Side-chain swaps in a nanobody against a cyclic nucleotide-binding domain-containing protein

The target, a cyclic nucleotide-binding domain-containing protein from Pseudonocardiales: MSSPPAPGLYCVFRRREVVIPAGDQLPYVDEDWADALVVVASGEVDLCCSRGGSRRFGPGSLLFFVGLGLVALRNPGLGPTVLVAHSRS

The starting nanobody, numbered sequentially along the chain: EVQLQESGGGLVQAGGSLRLSCAASGRTDIIDYMGWFRQAPGKEREFVAEINWSTGATYYADSVKGRFTISRDNAKNTVYLQMNSLKPEDTAVYYCAAVSRFDPRLKYWGQGTQVTVSS

Co-folded model of the target and the binder:
Amino acid sequence: MSSPPAPGLYCVFRRREVVIPAGDQLPYVDEDWADALVVVASGEVDLCCSRGGSRRFGPGSLLFFVGLGLVALRNPGLGPTVLVAHSRS
Amino acid sequence: EVQLQESGGGLVQAGGSLRLSCAASGRTDIIDYMGWFRQAPGKEREFVAEINWSTGATYYADSVKGRFTISRDNAKNTVYLQMNSLKPEDTAVYYCAAVSRFDPRLKYWGQGTQVTVSS
């Protein structure tokens, strides 16, 4: 059994690219990343926590940010960090 | 304070190879990443390659992937850039850079070494 997908029955995923320049960081709020599955596409990123710790992730990492108590996403390297977020919108 | 000294630049024919070195001295314990940038005449300085000093993880600009390899010798506090299959558009002054683990905005730069690729 097969039928072509009708308009409005497609799986809808939003893809966006976020670039963090070298030496820069983005302030973090859960709202900006709700329902997002995040891939580190290039470079490395530090997930900075409100309690002062951080954890570093490199290319190919698959991350879900919401609920981790993050305050910033920091690029520790010399080149750009590129994150790709996939969400339902 | 970190001091960086590049070497190994020169004139090379298209399709040839060249290896750059960058020796770090001074407060080398603060280095998080080392890497290479380049600046061609009339262009902005651009990122070429980097290596995470502790893990050895590497990243390259798209324009050099597959042709350039960055590596390190921790005992000598030295980073290398092996440049293969060189093209005239690779002609530039190549700069070594290091970034502090304490502040990623705090970068150290070498003096630069000229690489000229002739056709």
């Amino acid at each position: 059994m097969s039928s072509p997908p009708a308009p409005g029955l497609y799986c809808v995923f939003r893809r966006r690219e976020v670039v963090i320049p070298a030496g820069d960081q983005l302030p973090y709020v859960d709202e900006d990343w709700a329902d997002a599955l995040v891939v580190v596409a290039s470079g490395e990123v530090d997930l900075c926590c409100s309690r002062g710790g951080s954890r570093r992730f490199g290319p190919g990492s698959l991350l879900f940010f919401v609920g981790l108590g993050l305050v910033a996403l920091r690029n520790p390297g010399l080149g750009p960090t590129v994150l790709v977020a996939h969400s339902r919108s | 304070e970190v001091q960086l000294q590049e070497s190994g630049g020169g004139l090379v024919q298209a399709g040839g190879s060249l290896r750059l070195s960058c020796a770090a001295s001074g407060r080398t314990d603060i280095i998080d990443y080392m890497g290479w940038f380049r600046q061609a005449p009339g262009k902005e300085r651009e990122f070429v390659a980097e290596i995470n000093w502790s893990t050895g993880a590497t990243y390259y600009a798209d324009s050099v992937k597959g042709r350039f390899t960055i590596s390190r010798d921790n005992a000598k506090n030295t980073v290398y850039l092996q440049m293969n299959s060189l093209k005239p558009e690779d002609t530039a002054v190549y700069y070594c850079a290091a970034v502090s683990r304490f502040d990623p905005r705090l970068k150290y730069w070498g003096q630069g070494t000229q690489v000229t690729v002739s056709s």

All structures and binding effects here are computed, not measured.

The first variant carries Asn52Lys, in the binder's CDR2, and shows a large predicted loss. Asn52 hydrogen-bonds to the target's Glu44. Lysine might seem a natural partner for a glutamate, but the variant has no reliable pose, so its contacts cannot be read. The longer side chain may be a poor fit here. The starting design remains the parent sequence, against which variants are compared until one outranks it.

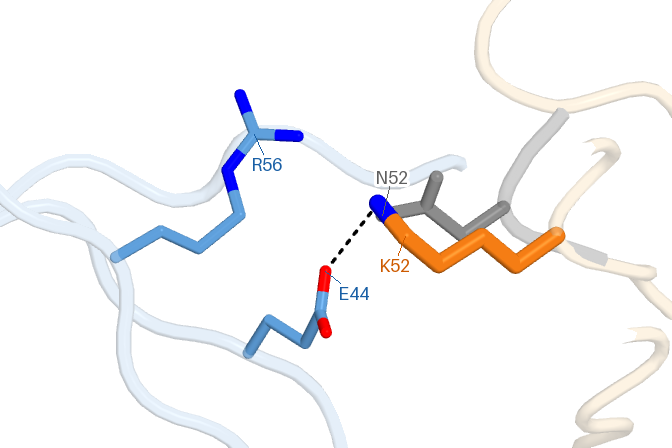
Asn52Lys near target Glu44 and Arg56, with the old side chain in gray, the new one in orange and target residues in blue. Only one of the repeated predictions is pictured each time, with dashes for its possible hydrogen bonds; only those that persist from model to model count as bonds in the text.

Asp32Asn, in CDR1, is predicted to impair binding severely. Asp32 forms a salt bridge with Arg56 on a target strand. Asparagine keeps the shape but drops the charge, and the complex can no longer be modelled with confidence, which suggests that the charge pair helps locate the binder.

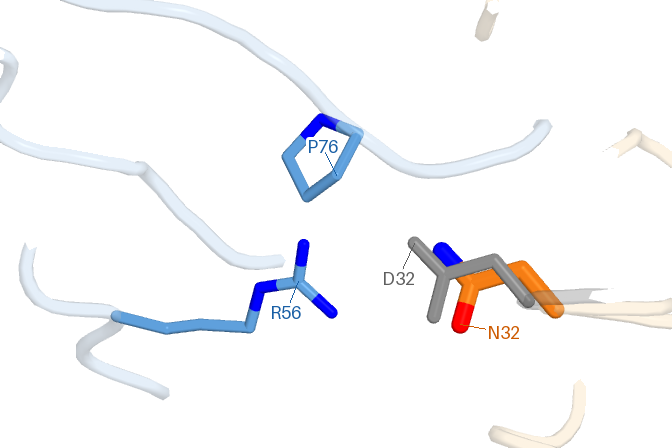
Asp32Asn with target Arg56 and Pro76.

In CDR3, Arg105Leu ranks lower. Arg105 only grazes the target's Gly23, whereas leucine packs against it. However, the neighboring binder residue Pro104 loses its packing on target Arg74 and Pro76, so the new contact may come at the expense of the loop's position.

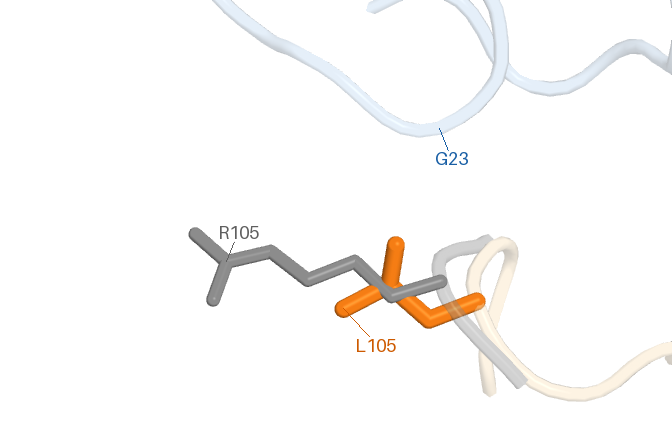
Arg105Leu beside target Gly23.

Lys107Arg, also in CDR3, leaves predicted binding about the same. Lysine packs on the target's Leu78, while arginine instead lies against target Ala22 and hydrogen-bonds to its backbone. The exchange appears to be an even one, and the parent sequence keeps lysine.

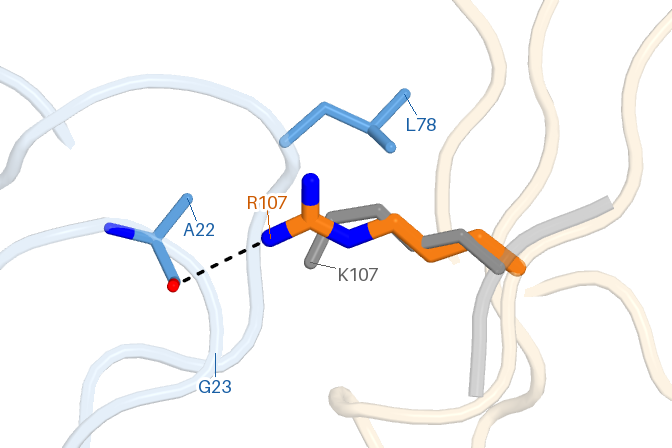
Lys107Arg with target Ala22, Gly23 and Leu78.

Ala98Leu, at the base of CDR3, makes no appreciable difference to the ranking. Alanine hardly reaches the target's Leu78, and leucine makes no lasting contact with the target, while binder Pro104 slips off target Arg74. The added bulk seems to point away from the interface, and the swap is not kept.

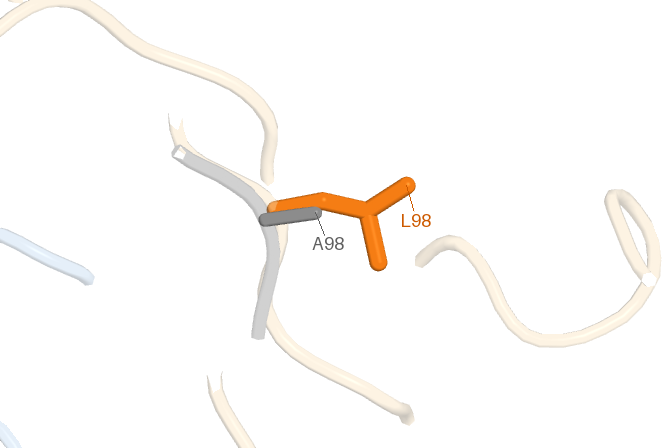
Ala98Leu, with no target residue close enough to be drawn.

With Pro104Val in CDR3, the result is a predicted loss. Proline packs on the target's Arg74 and Pro76, and valine retains both while adding target Gly23. These contacts do not explain the decline. One possibility is that valine gives up proline's backbone restraint without covering enough new surface to compensate.

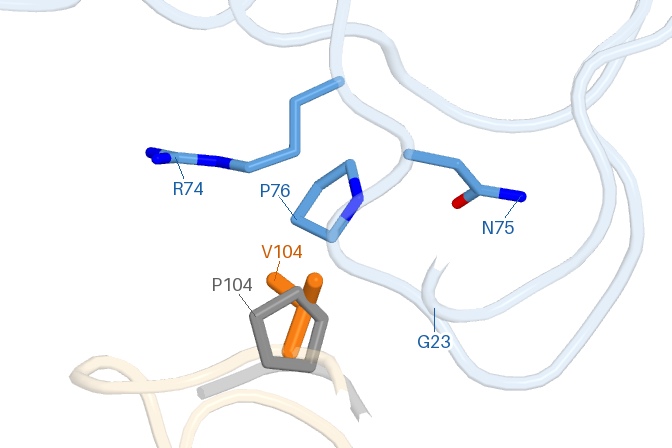
Pro104Val among target Gly23, Arg74, Asn75 and Pro76.

Pro104Tyr is predicted to improve binding. Tyrosine gives up proline's contact with target Pro76 but stays on Arg74, extends across Gly23 and Asp24, and hydrogen-bonds to Gln25. A broad ring with a polar tip plausibly suits this patch, where it can cover backbone and side chains while meeting a polar partner. This variant becomes the parent sequence.

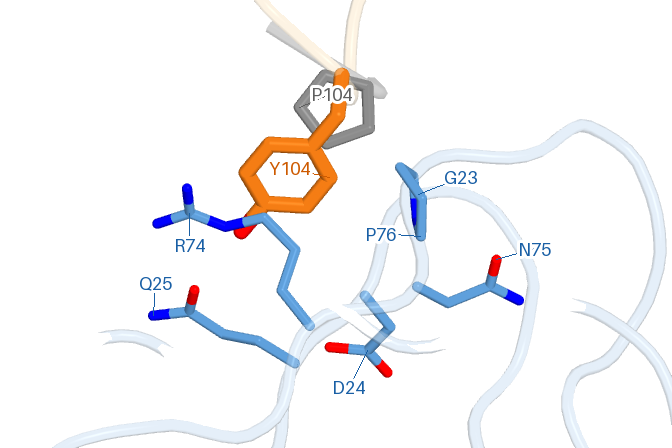
Pro104Tyr with target Gly23, Asp24, Gln25, Arg74, Asn75 and Pro76.

On this background, Lys107Leu ranks lower. Leucine packs on the target's Leu78 just as lysine does, and binder Arg105 gains packing on target Gly23, so no missing contact accounts for the result. Since arginine is tolerated here, a positive charge or a long side chain with a polar end may be what matters.

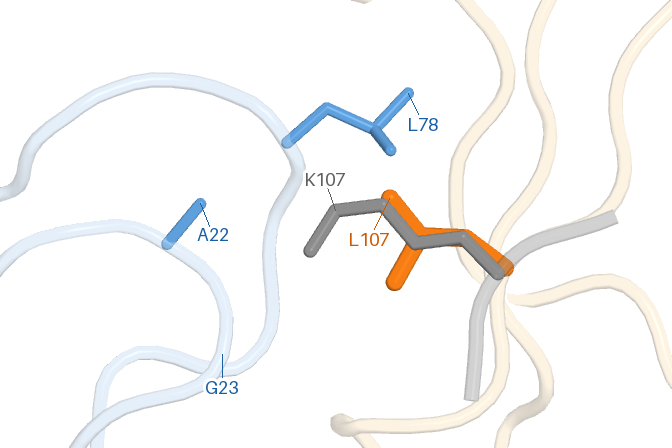
Lys107Leu with target Ala22, Gly23 and Leu78.

Tyr104Gly gives a predicted loss. Glycine merely brushes the target's Gly23, giving up the packing on Asp24 and Arg74 and the hydrogen bond to Gln25. This supports the idea that the tyrosine side chain itself contributes, although glycine may also loosen the loop.

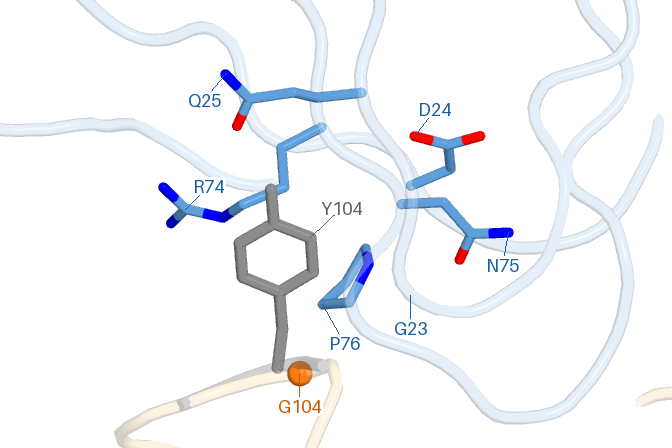
Tyr104Gly with target Gly23, Asp24, Gln25, Arg74, Asn75 and Pro76.

Asp32Asn, now tried with Tyr104 in place, ranks far lower. This time there is a pose to inspect, and in it the salt bridge to the target's Arg56 becomes a neutral hydrogen bond. The partners still meet, so the missing negative charge is a likely part of the cost.

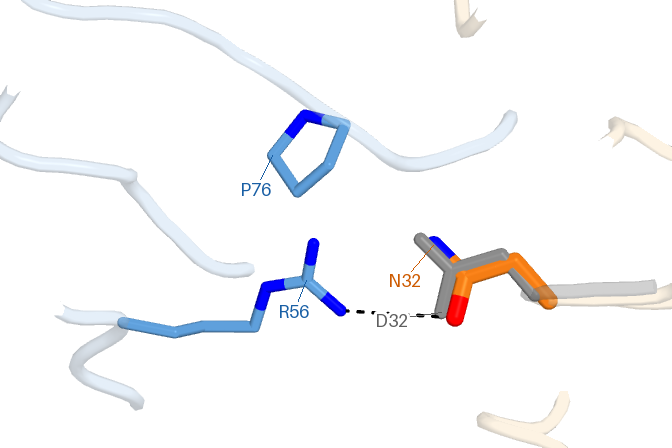
Asp32Asn in the Tyr104 background, with target Arg56 and Pro76.

For Arg105Asn, the predicted loss is large. Arginine lightly touches the target's Gly23 and Gln25, and asparagine retains only the faint Gly23 contact. Next door, binder Tyr104 leaves target Asp24 and picks up Pro76. Both replacements for Arg105 thus disturb residue 104, hinting that the arginine supports the arrangement of CDR3, though these small shifts hardly explain the size of the drop.

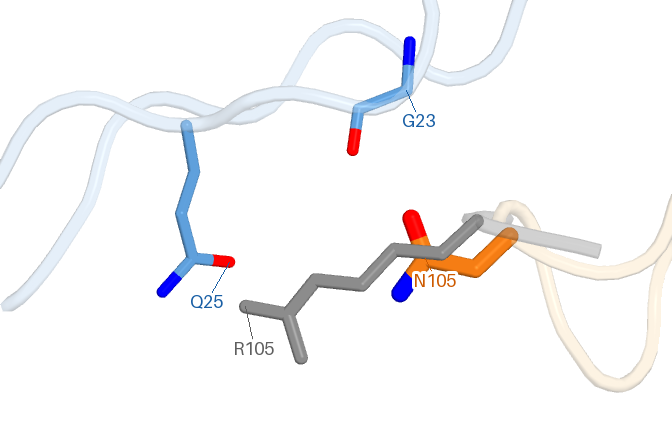
Arg105Asn with target Gly23 and Gln25.

Tyr33Phe, in CDR1, brings a large predicted gain. Removing the hydroxyl costs a hydrogen bond to the target's Glu44, but the ring still packs on Glu44, Pro76, Gly77 and Leu78. Binder Glu50 gains packing on target Gly77, and binder Tyr104 on target Gln25. The hydroxyl may have been costly to bury or may have kept the surfaces from settling together, particularly as binder Asn52 already offers Glu44 a hydrogen bond. The parent sequence now carries both Phe33 and Tyr104.

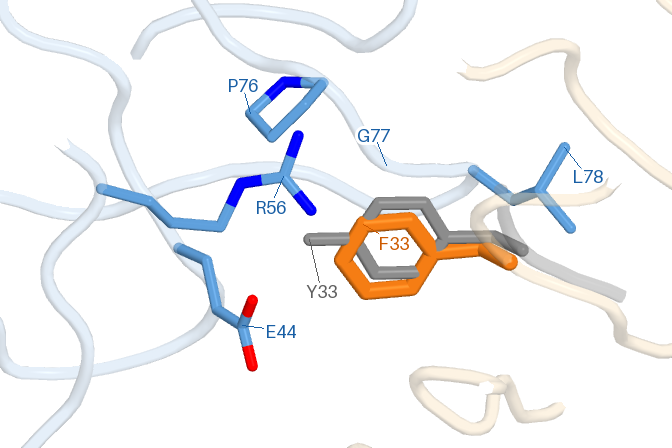
Tyr33Phe with target Glu44, Arg56, Pro76, Gly77 and Leu78.

Gly35Phe, at the end of CDR1, is predicted to impair binding greatly. Gly35 sits just within reach of the target's Leu78, which binder Phe33, Phe37, Phe47, Ala97 and Val99 surround. No dependable pose emerges for the variant. The new ring probably fills space that the target's leucine needs.

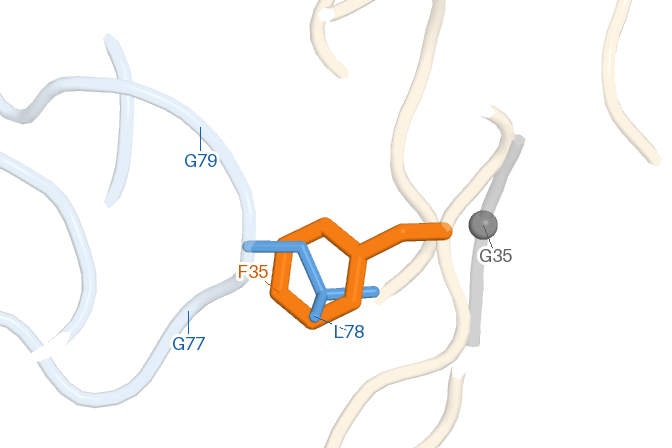
Gly35Phe laid onto the parent's pose, with target Gly77, Leu78 and Gly79.

Asn52Tyr ranks far below the parent sequence. Asparagine packs on and hydrogen-bonds to the target's Glu44. Tyrosine keeps the packing, but reaches on to target Arg56, lying against it and making its hydrogen bond there instead. Binder Glu50 loses target Gly77, and binder Tyr104 trades target Gln25 for Pro76. Together with the lysine result, this suggests that the position needs a compact partner for Glu44.

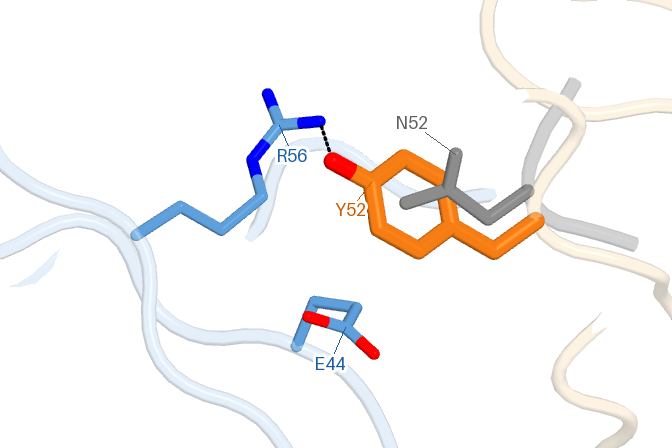
Asn52Tyr with target Glu44 and Arg56.

Asp32Tyr produces a steep predicted loss. The salt bridge to the target's Arg56 is no longer possible, and the binder cannot be placed with confidence. An aromatic ring can stack on arginine in principle, but here it appears to be no substitute for a small carboxylate.

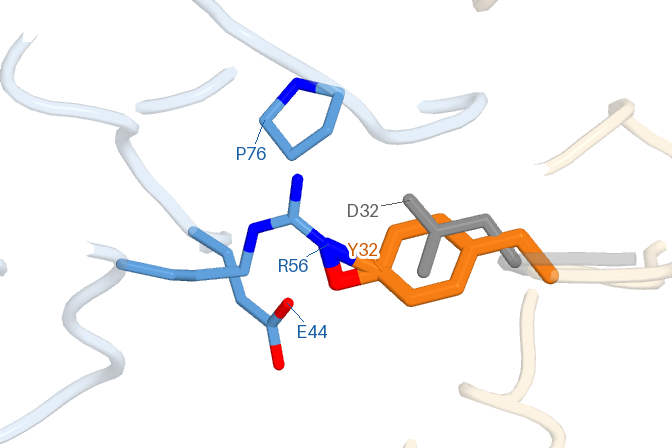
Asp32Tyr with target Glu44, Arg56 and Pro76.

In CDR2, Glu50Tyr is predicted to impair binding sharply. Glu50 packs on the target's Gly77 and Leu78 and hydrogen-bonds to the backbone of Leu78 and Gly79. The variant's pose is too uncertain to interpret. A carboxylate is well suited to accepting hydrogen bonds from a loop's backbone amides, and a bulky phenol probably cannot reproduce that arrangement.

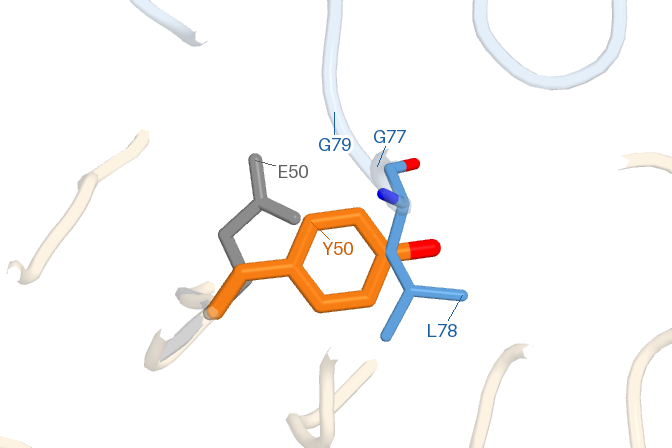
Glu50Tyr laid onto the parent's pose, with target Gly77, Leu78 and Gly79.

Gly35Ser ranks much lower. Serine packs on the target's Leu78, which glycine scarcely touches, but binder Phe33 and Ala97 both lose that leucine, and binder Glu50 loses target Gly77. Even a small side chain seems to push the target loop out of its seat. As with phenylalanine, the likely lesson is that glycine is valuable for the room it leaves.

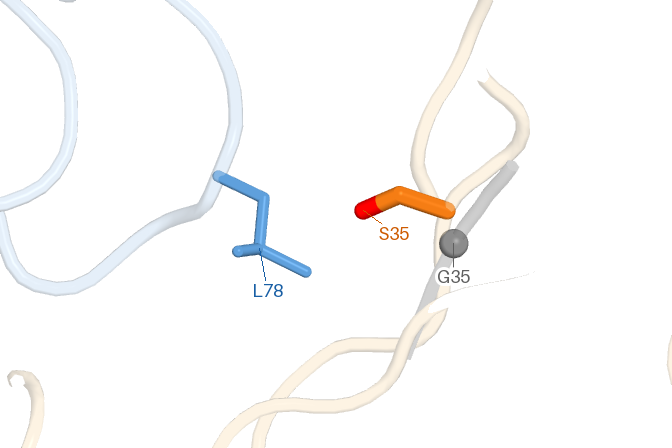
Gly35Ser beside target Leu78.

Asp32Gly leads to a predicted loss. The salt bridge to the target's Arg56 disappears, and glycine has no stable target contact. Binder Val99 gains target Gly77, while binder Glu50 loses it and binder Asn52 stops packing on target Glu44. The decline is milder than with asparagine or tyrosine, for reasons the contacts leave unclear, but every uncharged replacement tried falls short of aspartate. The parent sequence stands.

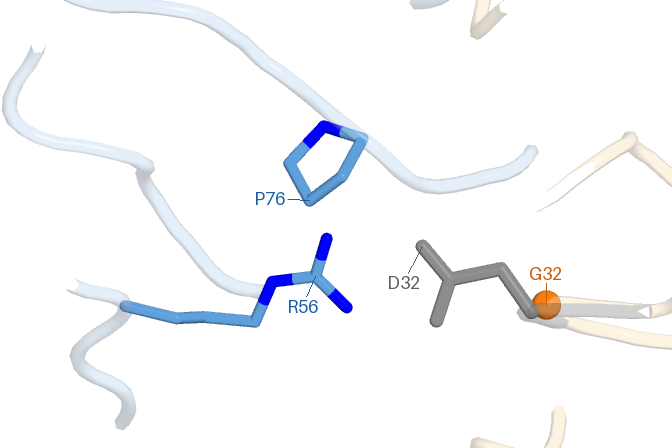
Asp32Gly with target Arg56 and Pro76.

The best design overall carries Tyr33Phe and Pro104Tyr. It ranks far higher than the start, and its interface is predicted with confidence.

Its sequence: EVQLQESGGGLVQAGGSLRLSCAASGRTDIIDFMGWFRQAPGKEREFVAEINWSTGATYYADSVKGRFTISRDNAKNTVYLQMNSLKPEDTAVYYCAAVSRFDYRLKYWGQGTQVTVSS

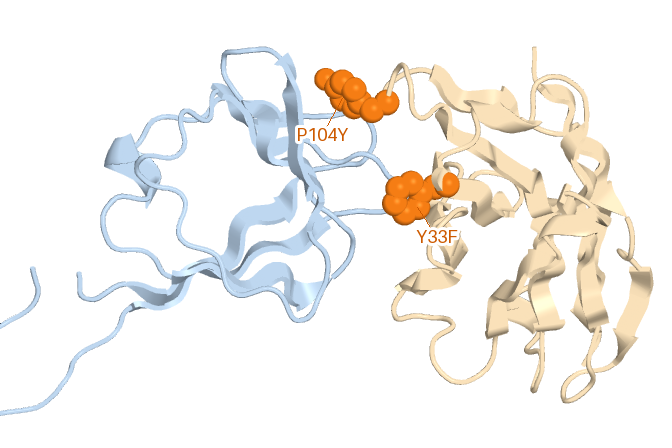
The final complex, with the target in pale blue, the binder in pale orange and the side chains that differ from the start as orange spheres.

The predictions favor a binder that cradles the target loop from Pro76 to Pro80, above all Leu78. On the binder, this calls for a plain aromatic ring at position 33, no side chain at 35, and Glu50 to hold the loop's backbone. Phe37, Phe47, Ala97 and Val99 supply the remaining nonpolar lining, although they go untested.

Around that center, the predictions favor a negative charge at binder position 32 for target Arg56, and a compact asparagine at 52 for target Glu44, to which the untested binder Tyr59 also hydrogen-bonds. In CDR3 they favor tyrosine at 104, spanning target Gly23 to Gln25 and Arg74, with arginine at 105 and a long basic residue at 107.

The swaps to avoid, by these predictions, are those that neutralize binder Asp32, fill the space at Gly35, put larger residues at 50 or 52, or strip the charge from 105 or 107. An added contact is a poor guide on its own: several variants gain one and rank lower, while the largest predicted gain comes from giving up a hydrogen bond.